# Substitutions in a nanobody directed at an Activator of Hsp90 ATPase homologue

The target is the Activator of Hsp90 ATPase homologue 1/2-like C-terminal domain-containing protein from Actinomycetota.

Target sequence: MTQHGIYTTVDDRPAVRFDRRLPHPVAAVWRGVTDPGELAHWFPCAVELDGLRPGAAMRFDFGGGFVLDGEVLELDVPRRFAFRWGKDVVRLELDPDGDDATLLSFVHVLHEEGEDAAAKTMAGWHVCLDAMEAALAGAPIAPSGGPSPERRRRYDEYVAAGVPAGAAIPGT

Starting nanobody, numbered sequentially rather than by an antibody scheme: QLQLVESGGGLVQAGGSMRLSCAASRNSVLDEMGWHRQAPGKQRELVAKISVYSTYYADSVKGRFTISRDNTKNTVYLQMNSLKVEDTAVYYCAADPSAVAPYYWGQGTQVTVSS

The predicted pose of the binder on its target:
Amino acid sequence: MTQHGIYTTVDDRPAVRFDRRLPHPVAAVWRGVTDPGELAHWFPCAVELDGLRPGAAMRFDFGGGFVLDGEVLELDVPRRFAFRWGKDVVRLELDPDGDDATLLSFVHVLHEEGEDAAAKTMAGWHVCLDAMEAALAGAPIAPSGGPSPERRRRYDEYVAAGVPAGAAIPGT
Amino acid sequence: QLQLVESGGGLVQAGGSMRLSCAASRNSVLDEMGWHRQAPGKQRELVAKISVYSTYYADSVKGRFTISRDNTKNTVYLQMNSLKVEDTAVYYCAADPSAVAPYYWGQGTQVTVSS
């Protein structure tokens, strides 16, 4: 089982998907993906949330004056959390694997014309999810959504695997 | 609030050169910046882009256009050489502040190549 994501389609939109088995109970993983203190160890931006409920506004602050708006779309504690990410959608699903492990499905659904961003988005989430796993294991590392040698390595791997990487409609 | 300001467009004779600039309104490092263009009656197309990882050029401009970046100014440049009438278009700057964030777009600058 590789920790690599796959490029796919969800509801006729381009999407990137990660499936990971985490050796932690579902309650611990749920805190890792919803609690602001836990998110700070791995999530690529500061998150402001008006409340953890469908319809609540979210703000994603990447620094440098860049803020992305969002909204909680789905919440089914401790199993499902989905939110709007600008024009995109991020969905997380947690399924128990016995008492001591969790199957995570992480899906970022790109907007209809967003396929050019697939490889960079996969590289970004790959390194972020690695940071999340480290934090869950008690060895948190710096958040990793920005430039890094590790992200470059993953980007190159996804491009080599044929994930769209900036091919729009070249020429005629 | 992030804004992208294009400059450097105008009228040029075929075979000539022109340099476009795009500056971000904030002094922050952006992951990816690039140029798209839209000719009259055509769809917008990617021309070139640059990230910390790589550069990309559309086949129609390879060898003639060069993209470069000054991260200390959050500015991207497009050097366009050996211009053709077919290069006539509105050129738009695009920027991506993070690998997982969507693109931001500038207002565009007109490039007109006359025979």

All structures and binding effects described here come from computation, not measurement.

1. The first candidate carries A101I in CDR3 of the starting nanobody, which has no reliably modelled position on the target. The variant is predicted to perform worse than this parent sequence. It cannot be placed reliably either, so no contacts explain the decline.

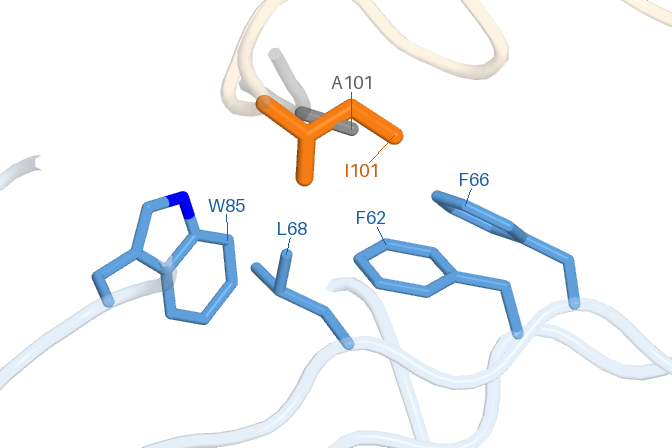
A101I near target Phe62, Phe66, Leu68 and Trp85, with the old side chain gray, the new one orange and target residues blue. These views use one predicted model apiece and draw its polar contacts as dashes; the text counts only contacts that most of the models share.

2. V52Y and Y56H alter two CDR2 residues whose contacts are unknown. The candidate is expected to bind about as well as the parent sequence. Its placement remains uncertain, and neither substitution is kept.

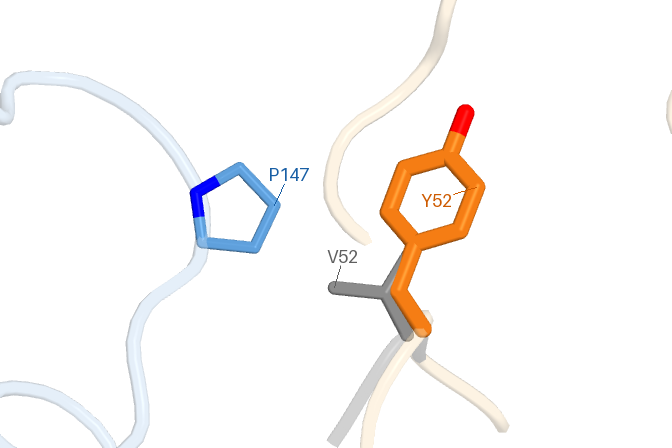
V52Y near target Pro147, with the old binder laid onto the new pose.

3. A99S and V100S put serines at adjacent CDR3 positions, again without known partners. The computed verdict is an impaired binder. No dependable complex emerges, and the two effects cannot be separated.

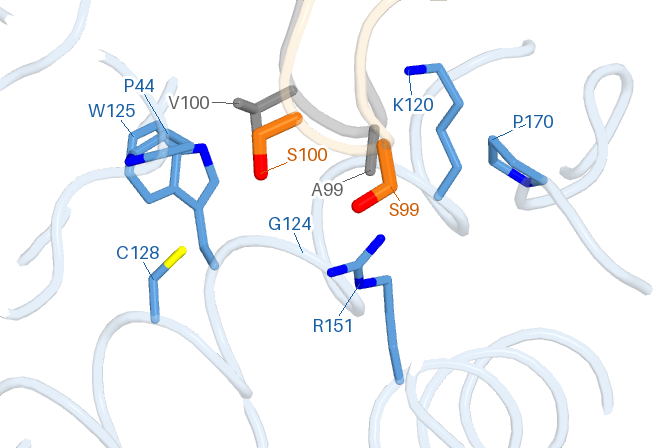
A99S and V100S near target Pro44, Lys120, Trp125 and Arg151.

4. Y56G in CDR2 accompanies A99S, with the original contacts still undefined. Predicted performance is on par with the parent sequence. The binding mode stays unresolved, and the pair is dropped.

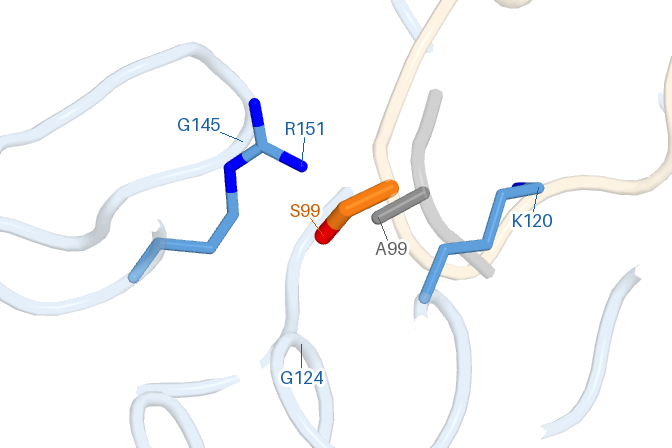
A99S near target Lys120, Gly124, Gly145 and Arg151.

5. V29P in CDR1 is combined with A99S, neither original residue having established contacts. This candidate is a stronger predicted binder and becomes the parent sequence. A credible complex now appears, in which Pro29 grazes target Gly64 and Phe66. Ser99 lies against the target's helical Lys120 and Arg151, hydrogen bonding to the Lys120 backbone and, through its own backbone, to that same residue. Proline may stiffen CDR1 while serine anchors CDR3, but neither earns sole credit, and earlier pairs containing A99S bring no gain.

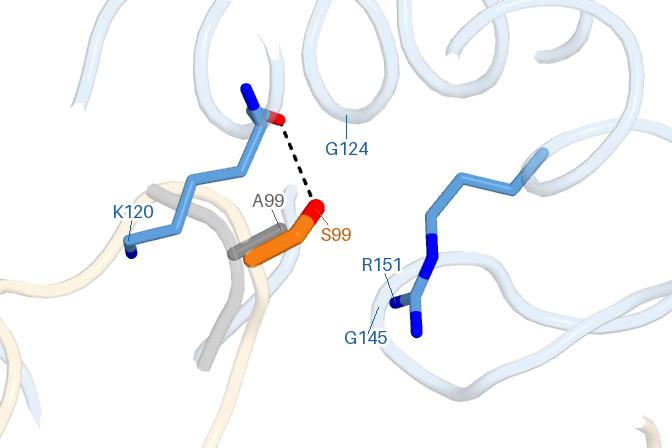
A99S with target Lys120, Gly124, Gly145 and Arg151.

6. A101I returns, now replacing an alanine that rests on target Phe62 and makes a backbone hydrogen bond to target Lys120. The modelled verdict is a severely impaired binder relative to the parent sequence. The complex loses definition. Since isoleucine fares poorly in both backgrounds, this position probably has little room for a branched side chain.

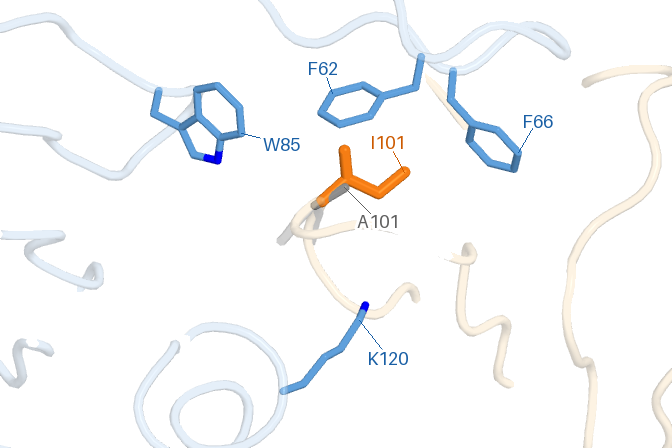
A101I near target Phe62, Phe66, Trp85 and Lys120.

7. S28I replaces a CDR1 serine that touches target Gly64 and hydrogen bonds to its backbone. The variant is predicted to perform worse than the parent sequence. Its placement is unreliable, perhaps because a small polar residue suits this glycine-rich target loop better than a bulky hydrophobic one.

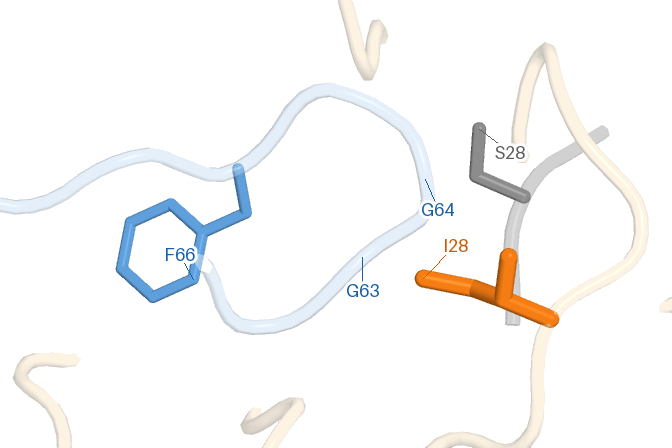
S28I near target Gly63, Gly64 and Phe66.

8. P102S exchanges the CDR3 proline that sits against target Leu68. The candidate is expected to bind far more weakly than the parent sequence. No trustworthy arrangement remains, and serine plausibly gives up both a hydrophobic contact and the ring's restraint on the loop.

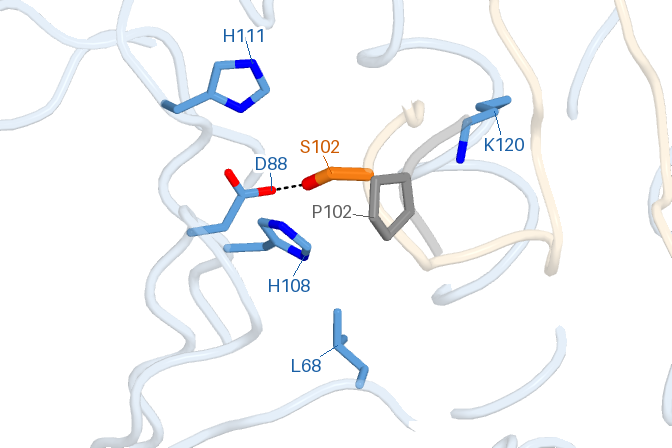
P102S near target Leu68, His108 and Lys120.

9. Y104P alters a CDR3 tyrosine that has no persistent target contact in the parent sequence. The computed verdict is a greatly impaired binder. It can no longer be positioned with confidence. Lost contacts do not explain this, but proline may distort the backbone at the base of CDR3.

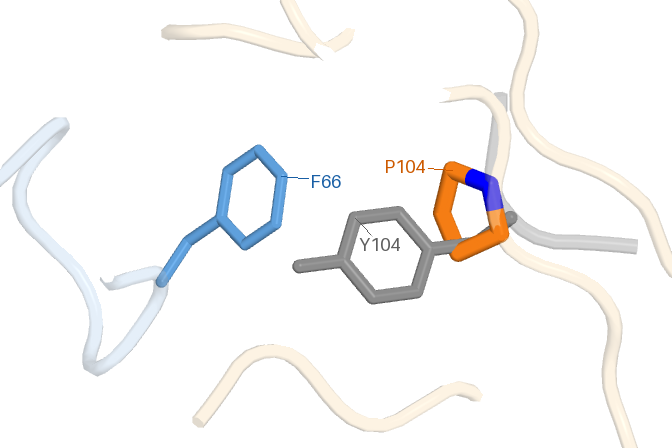
Y104P near target Phe66.

10. T55I changes a CDR2 threonine that brushes target Arg152, while S99A reverts the serine engaging target Lys120 and Arg151. Predicted performance falls below that of the parent sequence. The binder shifts, and Ile55 finds no lasting partner. Ala99 keeps its own backbone hydrogen bond but loses the bond to the Lys120 backbone. The missing hydroxyl may matter, although the substitutions are confounded.

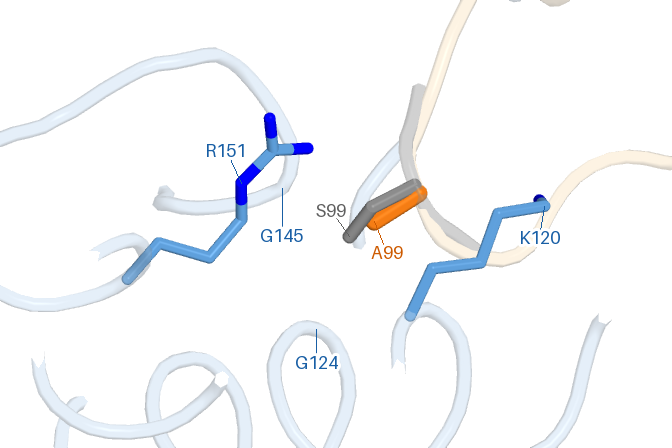
S99A near target Lys120, Gly124, Gly145 and Arg151.

11. D96S replaces a CDR3 aspartate that forms a salt bridge with target Lys120. The candidate is a stronger predicted binder and becomes the parent sequence. Ser96 only skims the lysine, and the nanobody repositions. Binder Gln3, Arg26 and Val100 gain contacts with target Phe66, Gly64 and Thr121, respectively, while binder Leu2, Ser28 and Asp31 lose interactions with target Phe66, Gly64 and Pro147. The salt bridge may have held a less favorable orientation.

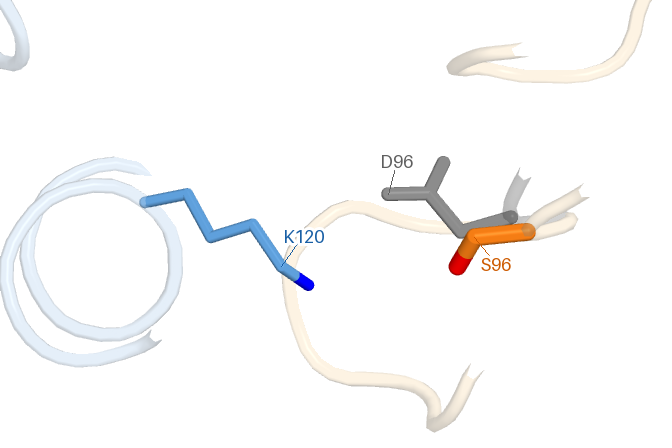
D96S near target Lys120.

12. S99D puts a charge in place of the serine that hydrogen bonds to target Lys120 and touches target Arg151. The modelled verdict is a binder far weaker than the parent sequence. Asp99 forms a salt bridge with Arg151 and meets target Gly124, but the bond to the Lys120 backbone disappears and the binder moves. Burying a carboxylate against these helices may cost more than the ion pair returns.

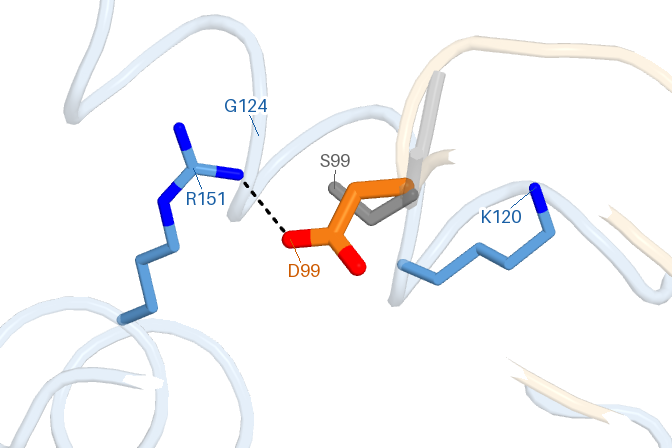
S99D near target Lys120, Gly124 and Arg151.

13. Y103F removes the hydroxyl from a CDR3 tyrosine in marginal contact with target Lys120. The variant is predicted to perform about level with the parent sequence, which is retained. Phe103 makes the same faint contact, suggesting that the hydroxyl contributes little.

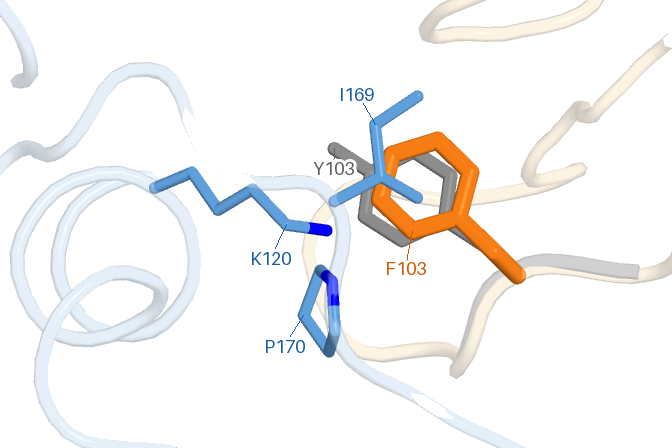
Y103F near target Lys120, Ile169 and Pro170.

14. Y103P substitutes proline for the same tyrosine beside target Lys120. The candidate is expected to bind more weakly than the parent sequence. Pro103 has no stable partner, binder Ser99 and Ala101 lose their backbone hydrogen bonds to Lys120, and binder Leu2 replaces Gln3 against target Phe66. Proline probably bends the loop without adequate compensation.

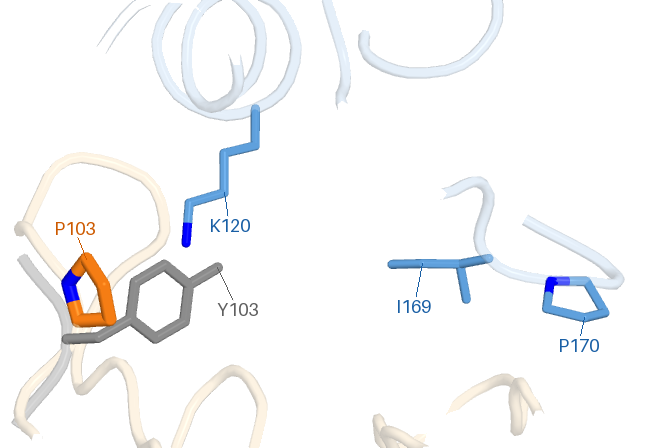
Y103P near target Lys120, Ile169 and Pro170.

15. Y103L replaces that tyrosine, lightly touching target Lys120, with leucine. The computed verdict is an improved binder, and it becomes the parent sequence. Leu103 makes no consistent contact, and binder Ser99 and Ala101 lose their hydrogen bonds to Lys120. However, binder Glu32 gains a salt bridge to that lysine, and binder Tyr53 settles against both it and target Tyr155. The benefit therefore seems indirect, with leucine permitting a rearrangement not seen with the aromatic residues or proline.

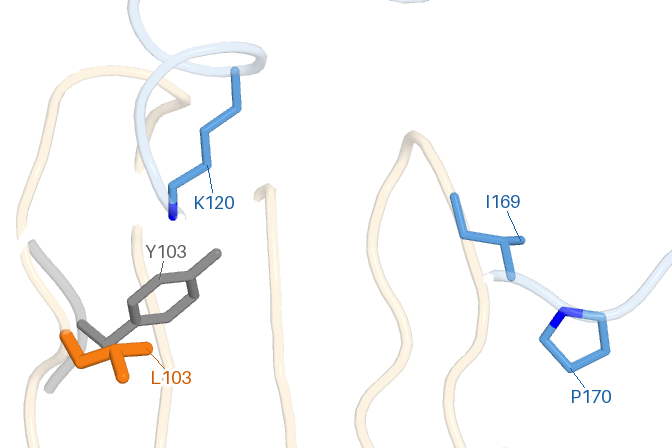
Y103L near target Lys120, Ile169 and Pro170.

16. V100P alters a CDR3 valine nestled among target Pro44, Trp85, Thr121, Gly124 and Trp125, with a backbone hydrogen bond to Trp85. The variant is predicted to perform worse than the parent sequence. Pro100 keeps that bond but loses packing against Trp85 and Thr121. Binder Ser96, Ser99 and Ala101 gain hydrogen bonds to target Lys120, while binder Glu32 loses its salt bridge. Valine likely fills this largely hydrophobic pocket better.

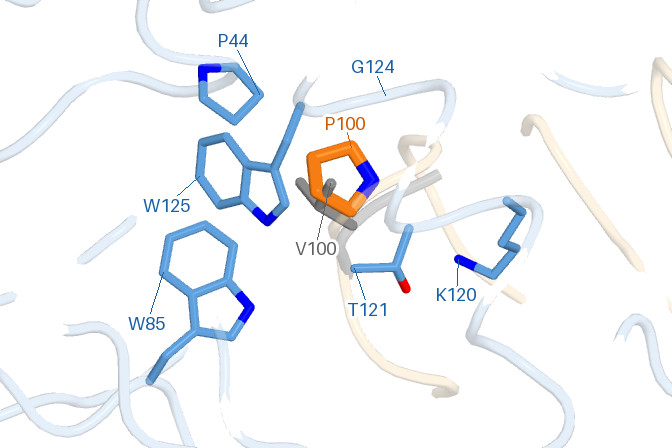
V100P near target Pro44, Trp85, Lys120, Thr121 and Trp125.

17. D31N and V100P together change the CDR1 aspartate paired with target Arg151 and the valine in the target's tryptophan-lined pocket. The candidate is a far weaker predicted binder than the parent sequence. Asn31 holds no contact, Pro100 loses target Thr121, and binder Tyr53 loses hydrogen bonds to target Arg151 and Arg152. New contacts with target Gly145 and Pro147 apparently do not compensate. The decline exceeds that of V100P alone, suggesting that the charge of Asp31 matters, at least alongside Pro100.

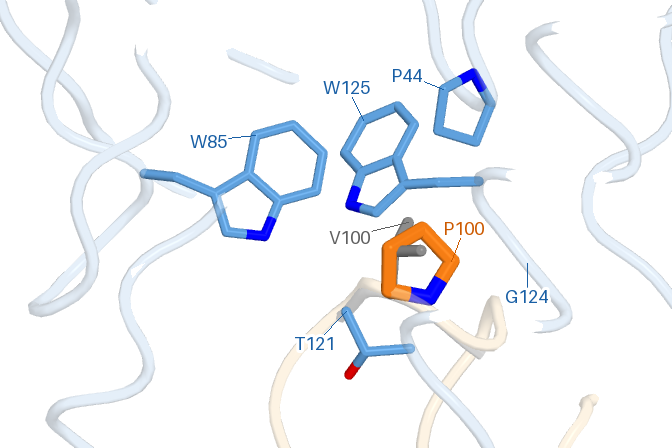
V100P near target Pro44, Trp85, Thr121, Gly124 and Trp125.

The best design is candidate 15, which carries V29P, D96S, A99S and Y103L. It has a confidently modelled interface and is predicted to bind far better than the starting nanobody.

Final sequence: QLQLVESGGGLVQAGGSMRLSCAASRNSPLDEMGWHRQAPGKQRELVAKISVYSTYYADSVKGRFTISRDNTKNTVYLQMNSLKVEDTAVYYCAASPSSVAPLYWGQGTQVTVSS

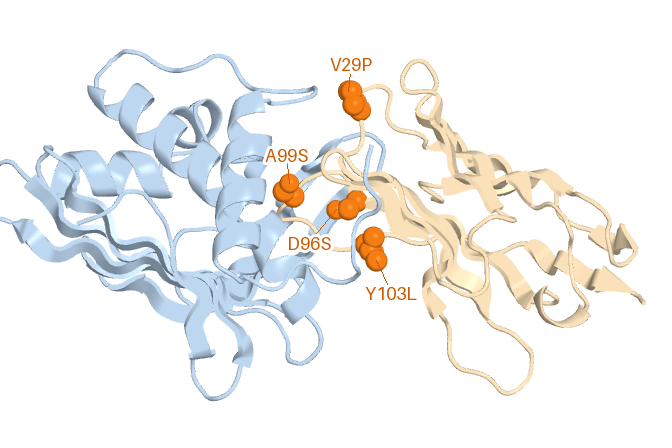
The whole final complex, with the target pale blue, the binder pale orange and side chains that differ from the start as orange spheres.

The predictions favor a binder whose CDR3 fits the target's hydrophobic surface with compact side chains: Val100 in the pocket lined by Trp85 and Trp125, Ala101 against Phe62, and Pro102 against Leu68. In the final model, binder Gln3, Leu4, Arg26, Leu30, Pro97 and Tyr104 also surround target Phe66. The target's basic helical residues are met by acidic CDR1 side chains, Asp31 for Arg151 and Glu32 for Lys120, with the binder's aromatic Tyr53 alongside.

Charge is not favored everywhere, since serine is preferred to aspartate at binder positions 96 and 99 even though aspartate forms salt bridges there. Leucine is the best residue tried at 103, and proline at 29 is supported only together with Ser99. The predictions argue against isoleucine at 28 or 101, proline at 100, 103 or 104, and replacing Pro102 with serine.